The target was the anti-sigma F factor antagonist from Bacillota.

Target sequence: MEIEKLICDDCLIMRLRGELDHHQAEQVRAAADEALQDKGLQRLILNLGGLSFMDSAGIGVILGRYKQMQQRQGQMAICEIPRAVAKVLEISGIPRVIPFYKSEIEALRQTARGAAVKRRARQR

Starting nanobody, numbered sequentially along the chain: QVQLQESGGGLVQPGGSLRLSCAASGDISSFDEMGWYRQSPGKQRELVATILLSGITLHVYSVKGRFTISRENAKNAWYLQMNSLKPEDTGVYYCHALEPGRPISWGQGTQVTVSS

The two are predicted to dock like this:
């Protein structure tokens, strides 16, 4: 599993490459937790374009990050879903709570709208 | 295909700064992205920073707050300001560009060495 972590303003982008299974789930969780200690990061984008496989452990990692972002009233999105993992994501219930986008740029654009609305409502 | 030339590398002590420049042989205003990769000995090339056509900038997490990417369309150039350099930043830095419908273009690389 290769994990690339990128920063754009208040957004963490994690690009995952390889197989996201039980053996790799902790690596992804640890990488996300390390970066999200920075409370200034209010958006998380998971780019799954490099995944060749994902199982229920991977679904758990995604849902854990969703809860983490909800706790900070932030935004989360998934993008570039490859055919290899589309089915497991579809049956997981994740599409009901996390938006999917075709590209990283669209995910950046759409989560920026949500973050700006939440900041105004929060009276920062 | 556009030709790219890096400059500004060198030897610097930990905590020091360098500014890398990439000169393109043509107009950069329509590029889908332009930026920098680096390669440390025995490792694969990794993205360091990039500017997308929209003006959005991305930086690898490990350089957060230390590196800043910028561009000057009028000079067909982009830059990487590297501050608070660490030994782990040592490597060959390559500028890159992605033109619409073409494969990635690479420069020849410039060495950055951070050592006491």
């Amino acid at each position: 599993m290769e994990i690339e972590k990128l920063i754009c303003d208040d957004c963490l982008i994690m690009r995952l490459r390889g197989e996201l299974d039980h053996h790799q789930a902790e690596q992804v969780r640890a990488a996300a937790d390390e970066a999200l200690q920075d409370k200034g990061l209010q958006r998380l984008i998971l780019n799954l374009g490099g995944l060749s496989f994902m199982d229920s452990a991977g679904i758990g990692v995604i849902l854990g990050r969703y809860k983490q972002m909800q706790q900070r009233q932030g935004q989360m999105a998934i993008c570039e879903i490859p055919r290899a993992v589309a089915k497991v994501l579809e049956i997981s219930g994740i599409p009901r709570v996390i938006p999917f986008y075709k590209s990283e740029i669209e995910a950046l654009r759409q989560t920026a709208r949500g973050a700006a609305v939440k900041r105004r409502a929060r009276q920062r | 295909q556009v030709q790219l030339q890096e400059s500004g590398g060198g030897l610097v002590q930990p905590g020091g700064s360098l500014r890398l420049s990439c000169a393109a042989s043509g107009d950069i205003s329509s590029f889908d992205e332009m930026g920098w990769y680096r390669q440390s000995p025995g490792k694969q090339r990794e993205l360091v920073a990039t500017i997308l056509l929209s003006g959005i900038t991305l930086h690898v997490y490990s350089v957060k707050g230390r590196f800043t990417i910028s561009r000057e369309n009028a000079k067909n150039a982009w830059y990487l300001q590297m501050n608070s350099l660490k030994p782990e930043d040592t490597g060959v830095y390559y500028c890159h560009a992605l033109e619409p419908g073409r494969p990635i273009s690479w420069g020849q690389g410039t060495q950055v060495t951070v050592s006491s």

All structures and binding effects were predicted computationally, not measured.

Variant 1 carried T57M, L58Y and H59F in the binder's CDR2. T57 had grazed target I7 and C8, L58 had rested on C8, and H59 had formed a backbone hydrogen bond with I7. The mutations were predicted to be harmless, but the parent sequence was kept. Y58 reached target L6, I13, E104, I105 and L108 and hydrogen-bonded to E104, while binder V60 lost target L6. F59 kept the backbone bond, which needs no particular side chain.

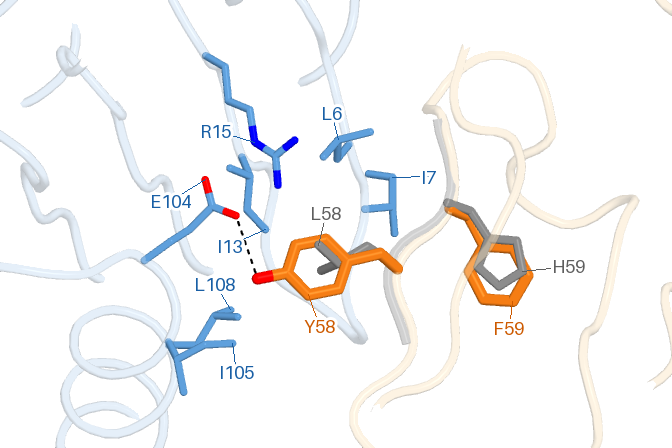
L58Y and H59F near target L6, I7 and E104, with old side chains gray, new ones orange and target residues blue. These views use one predicted model apiece and draw its polar contacts as dashes; some don't hold up in repeat predictions, and the text doesn't count them.

Variant 2 combined D32A in CDR1 with L52S and L53R in CDR2. Of these, only L52 had made steady contact, with target helix residue I105. The predicted effect was strongly negative. No reliable complex emerged, possibly because serine cannot replace leucine's hydrophobic contact.

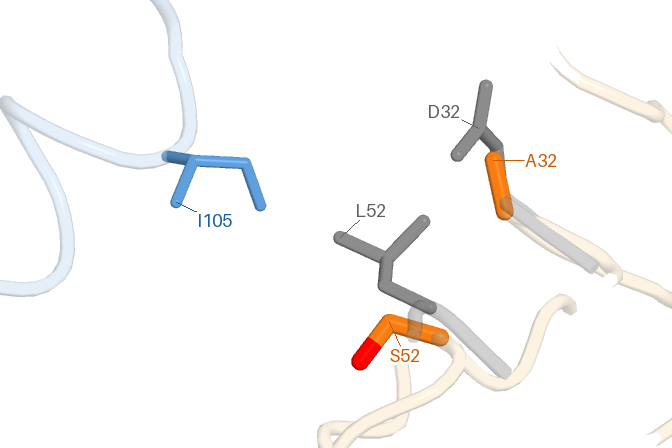
L52S and D32A superimposed on the parent pose, with target I105.

In variant 3, I56Y replaced a CDR2 residue lying against target L108, while L58Y and H59M altered the contacts with C8 and I7. It was far inferior by the score. Its placement was uncertain; two nearby tyrosines may have crowded the site, or M59 may have been unsuitable.

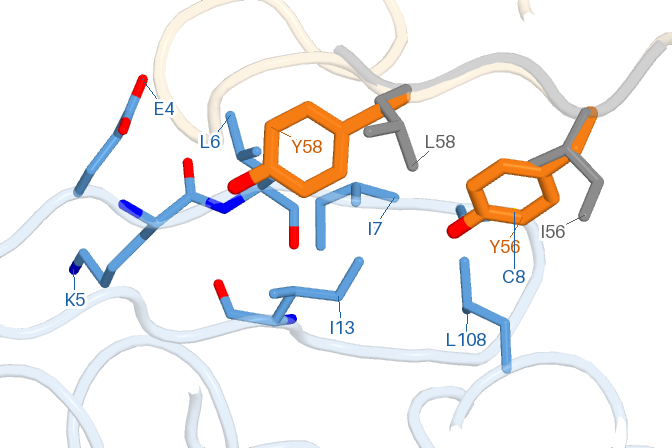
L58Y and I56Y superimposed on the parent pose, near target C8 and L108.

Variant 4 introduced L52I, T57D and L58P at residues that had met target I105, I7 and C8. These were predicted to impair binding severely. No dependable pose was found, perhaps because proline distorted the backbone beside the hydrogen bond to target I7.

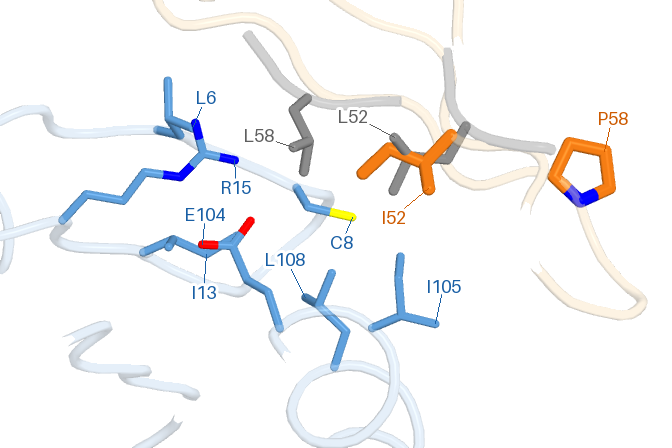
L58P and L52I superimposed on the parent pose, near target C8 and I105.

Variant 5 paired L52Y with I56L, at residues that had contacted target I105 and L108, respectively. The pair was predicted to improve binding, and this variant became the parent sequence. Y52 retained I105, L56 moved to C8, and binder L58 shifted from C8 to L6. The aromatic ring may have covered I105 better, although neither mutation was tested alone.

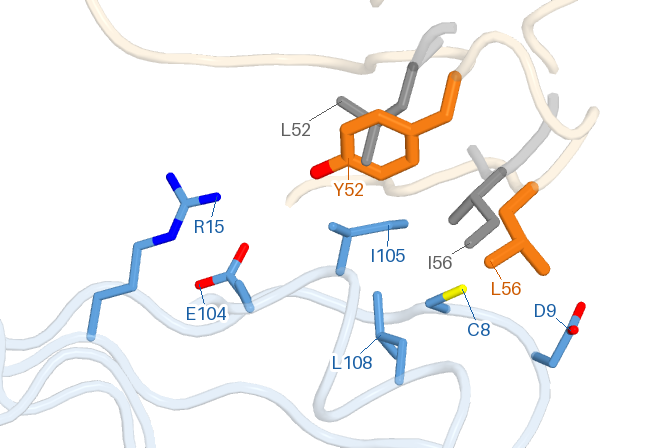
I56L and L52Y beside target C8, I105 and L108.

In variant 6, Y52D and L56K placed charges on the side chains that had met target I105 and C8. They were predicted to destabilize the complex greatly. No binding mode was reliably assigned, consistent with the cost of burying charges against nonpolar residues.

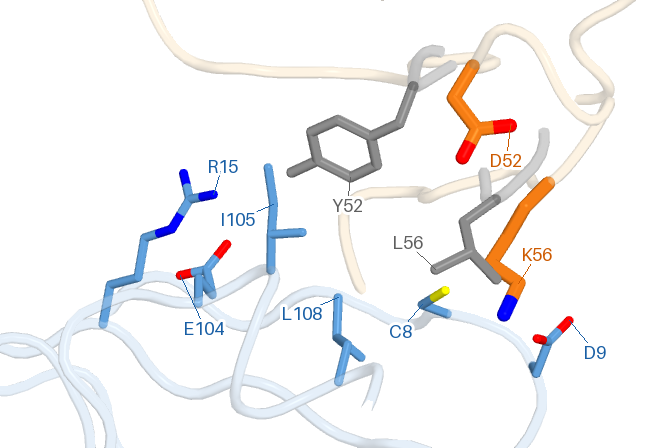
L56K and Y52D superimposed on the parent pose, near target C8 and I105.

Variant 7 comprised Y52F, L56Y and T57R, where the parent sequence contacted target I105, C8 and, lightly, I7. The predicted effect was neutral, so none was retained. F52 held I105, suggesting that the tyrosine hydroxyl was dispensable. Y56 spanned target C8, I105 and L108 and hydrogen-bonded to the R109 backbone, while R57 stayed peripheral.

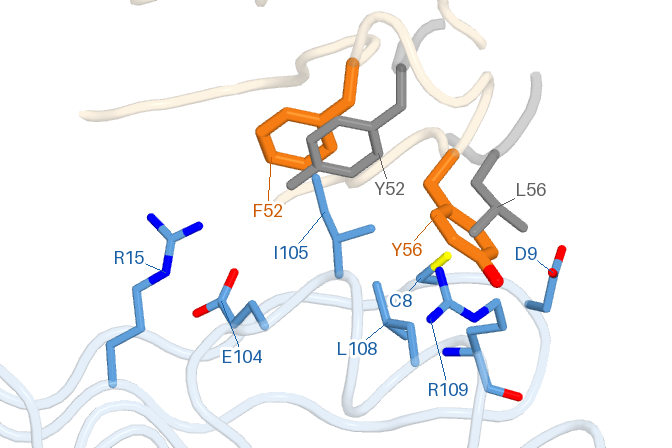
L56Y and Y52F with target C8, I105, L108 and R109.

Variant 8 applied Y52G and L58F to the residues covering target I105 and L6. The combination was predicted to be very harmful. The binder could not be placed with confidence, plausibly because glycine left no side chain to meet I105.

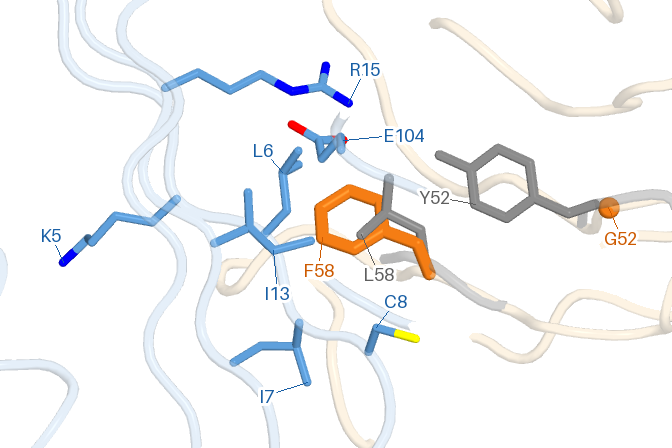
L58F and Y52G superimposed on the parent pose, near target L6, C8 and E104.

Y52F and L56N, at the contacts with target I105 and C8, made up variant 9. By the score, it was markedly inferior. Neither new residue touched the target steadily, and binder K64 lost its packing against target I7. Since F52 had been tolerated in variant 7, the short, polar asparagine was the likelier cause.

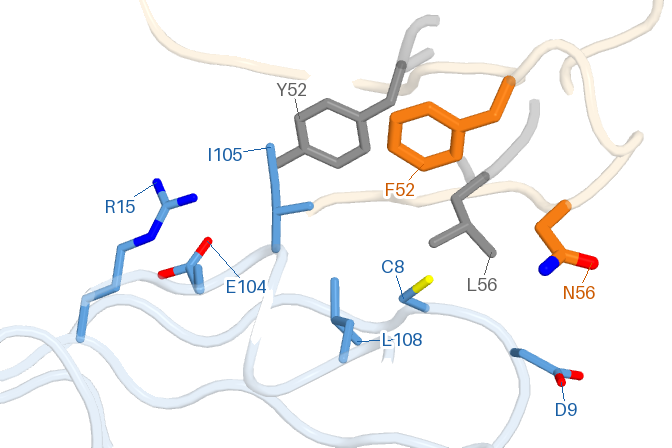
L56N and Y52F near target C8, I105 and L108.

Variant 10 contained Y52R, T57P and L58A. The original residues had contacted target I105, grazed I7 and C8, and lain against L6, respectively. Binding was predicted to be heavily impaired. No convincing pose remained; the added charge, constrained backbone and shortened side chain could each have contributed.

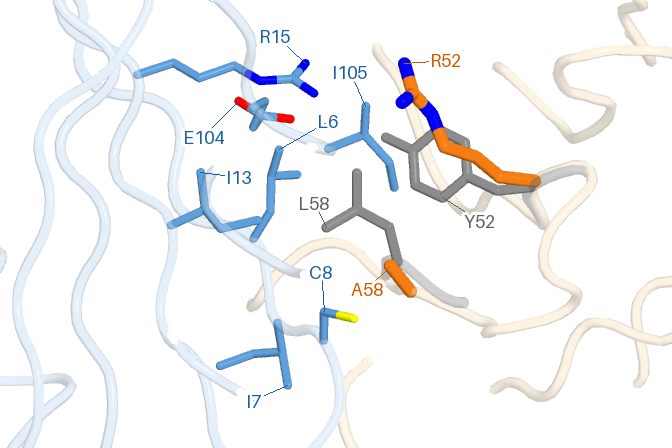
Y52R and L58A superimposed on the parent pose, near target L6 and I105.

In variant 11, Y52S and L58Y changed the residues facing target I105 and L6. The predicted effect was negative. The binder adopted a different pose, with Y58 against target C8, I105, L108 and R109 and hydrogen-bonded to D9 and R43. S52 only brushed I105, a loss that the new bonds apparently did not offset.

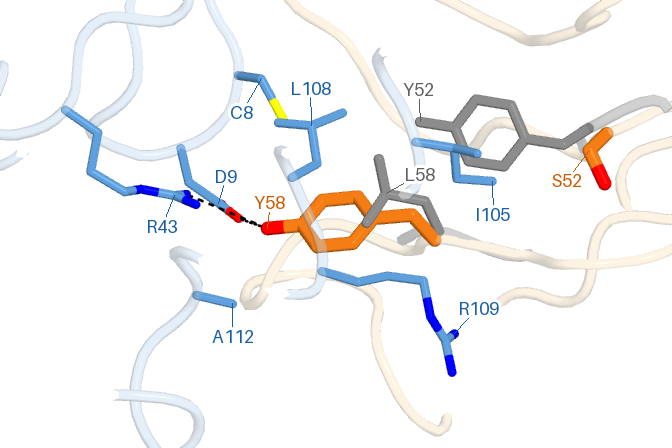
L58Y and Y52S with target D9, R43 and I105, the parent binder superimposed on the variant's pose.

Variant 12 carried L56Y, L58I and H59F, at residues that had engaged target C8, L6 and the I7 backbone. It was comparable by the score and was not adopted. Y56 lay on target I105 and L108, I58 lay on L6 and I13, and F59 preserved the backbone bond. Hydrophobic coverage was probably redistributed without net gain.

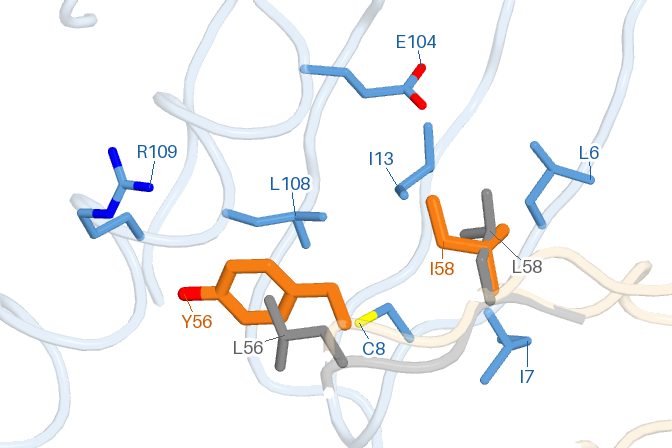
L58I and L56Y near target L6, I13 and L108.

Variant 13 introduced Y52I, L56M and T57S where the binder had met target I105, C8 and, marginally, I7. Predicted binding was essentially unchanged, and the parent sequence stood. I52 only skimmed target I105 and L108, but the flexible M56 reached both C8 and L108, which may have compensated.

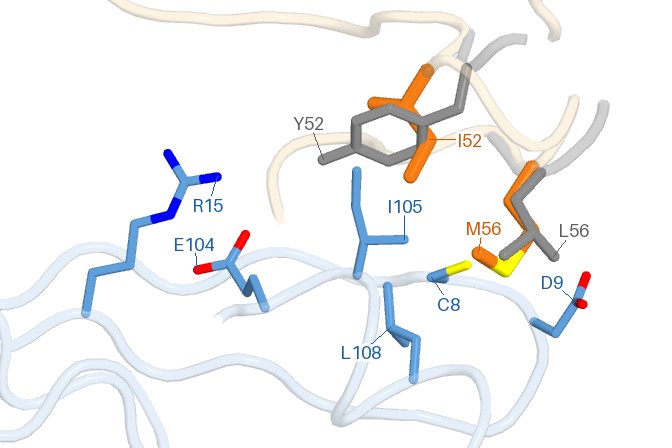
L56M and Y52I with target C8, I105 and L108.

Y52R, L56V and L58V, in variant 14, replaced the side chains on target I105, C8 and L6. Together they were predicted to be highly destabilizing to the complex. R52 still met I105 and V58 met L6 and C8, but V56 hardly reached C8. Shorter side chains and a charge beside I105 probably suited this nonpolar surface poorly.

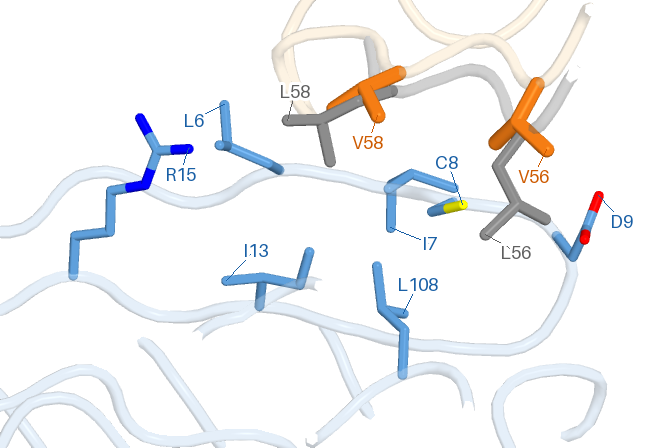
L58V and L56V near target L6, C8 and L108.

Variant 15 combined Y52T, at the contact with target I105, and T57I, at the light contact with I7 and C8. A large negative effect was predicted. T52 made only glancing contact with I105, I57 remained peripheral, and binder L58 and V60 both lost target L6. Threonine was probably too small and polar to replace the ring.

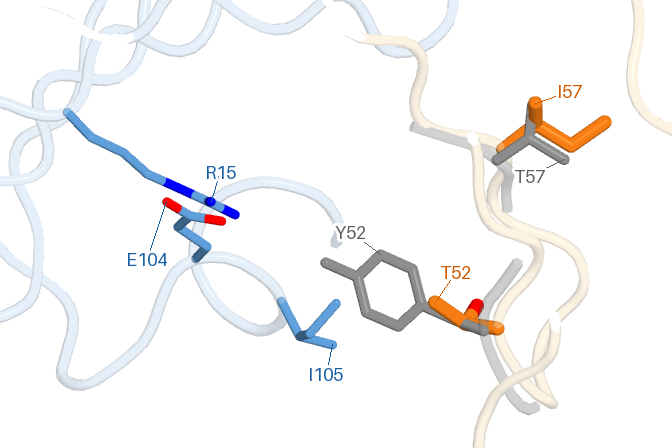
T57I and Y52T near target R15, E104 and I105.

Variant 16 joined L56I and T57K with P103G in CDR3. L56 had rested on target C8, T57 had grazed I7 and C8, and P103 had made no steady contact. This variant was superior by the score and became the parent sequence. The restored I56 now met target I105, and binder L58 returned to C8. K57 stayed marginal and G103 made no steady contact, so the contacts did not clearly explain the gain or single out one mutation.

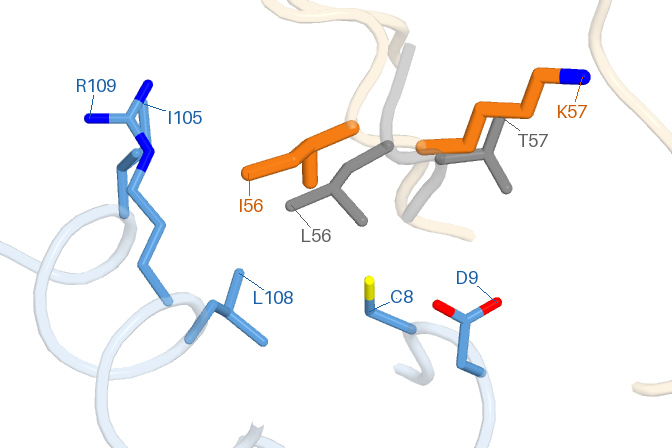
L56I and T57K with target C8, D9 and I105.

Variant 17 carried Y52W, S54H and I56L in CDR2. Y52 and I56 had shared target I105, whereas S54 had had no stable partner. The mutations were predicted to be very harmful. W52 covered target I105 and L108, H54 hydrogen-bonded to R109, and L56 returned to C8. These contacts did not account for the loss, though tryptophan may have been too bulky.

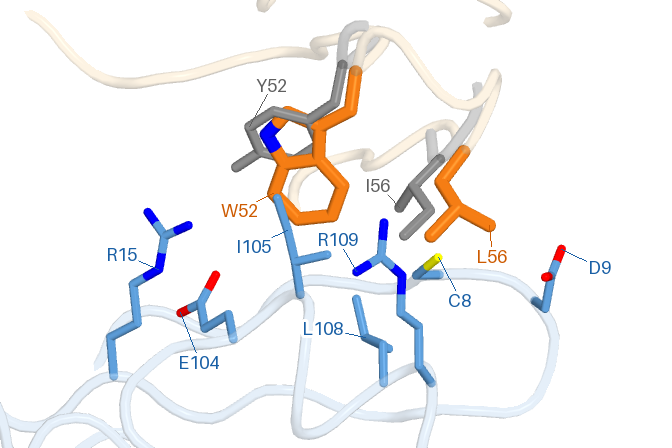
Y52W and I56L near target C8, I105, L108 and R109.

Variant 16 was the best overall, with a confidently modelled interface and better predicted binding than the starting nanobody, from which it differed by L52Y, T57K and P103G.

Final sequence: QVQLQESGGGLVQPGGSLRLSCAASGDISSFDEMGWYRQSPGKQRELVATIYLSGIKLHVYSVKGRFTISRENAKNAWYLQMNSLKPEDTGVYYCHALEPGRGISWGQGTQVTVSS

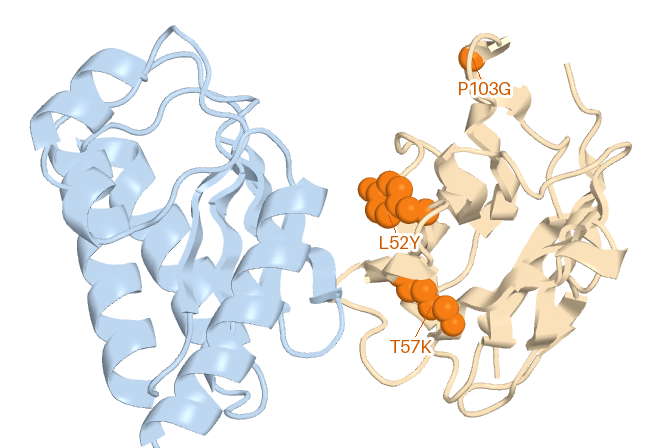
The final complex, with the target pale blue, the binder pale orange and side chains that differ from the start as orange spheres.

The predictions favored a binder that paired with the target's K5–C8 strand and covered the neighboring helix at I105. Binder H59 and Y61 formed backbone hydrogen bonds with target I7 and K5, and position 59 also accepted phenylalanine. Framework residues, which were never mutated, supplied much of the interface: L47 and V60 lay on target L6, Y61 on K5, I7 and A35, and K64 on I7, with a salt bridge to D38.

In CDR2, the predictions favored sizeable, largely nonpolar side chains: tyrosine at 52, isoleucine or leucine at 56, and leucine at 58. Some combinations also tolerated phenylalanine or isoleucine at 52, methionine or tyrosine at 56, and isoleucine or tyrosine at 58. Peripheral position 57 accepted lysine, arginine, serine or methionine. Variants with small or charged residues at 52 or 56, shortened side chains at 58, or proline at 57 or 58 were disfavored, although these changes always came with others. Extra contacts and hydrogen bonds were not enough by themselves to improve predicted binding.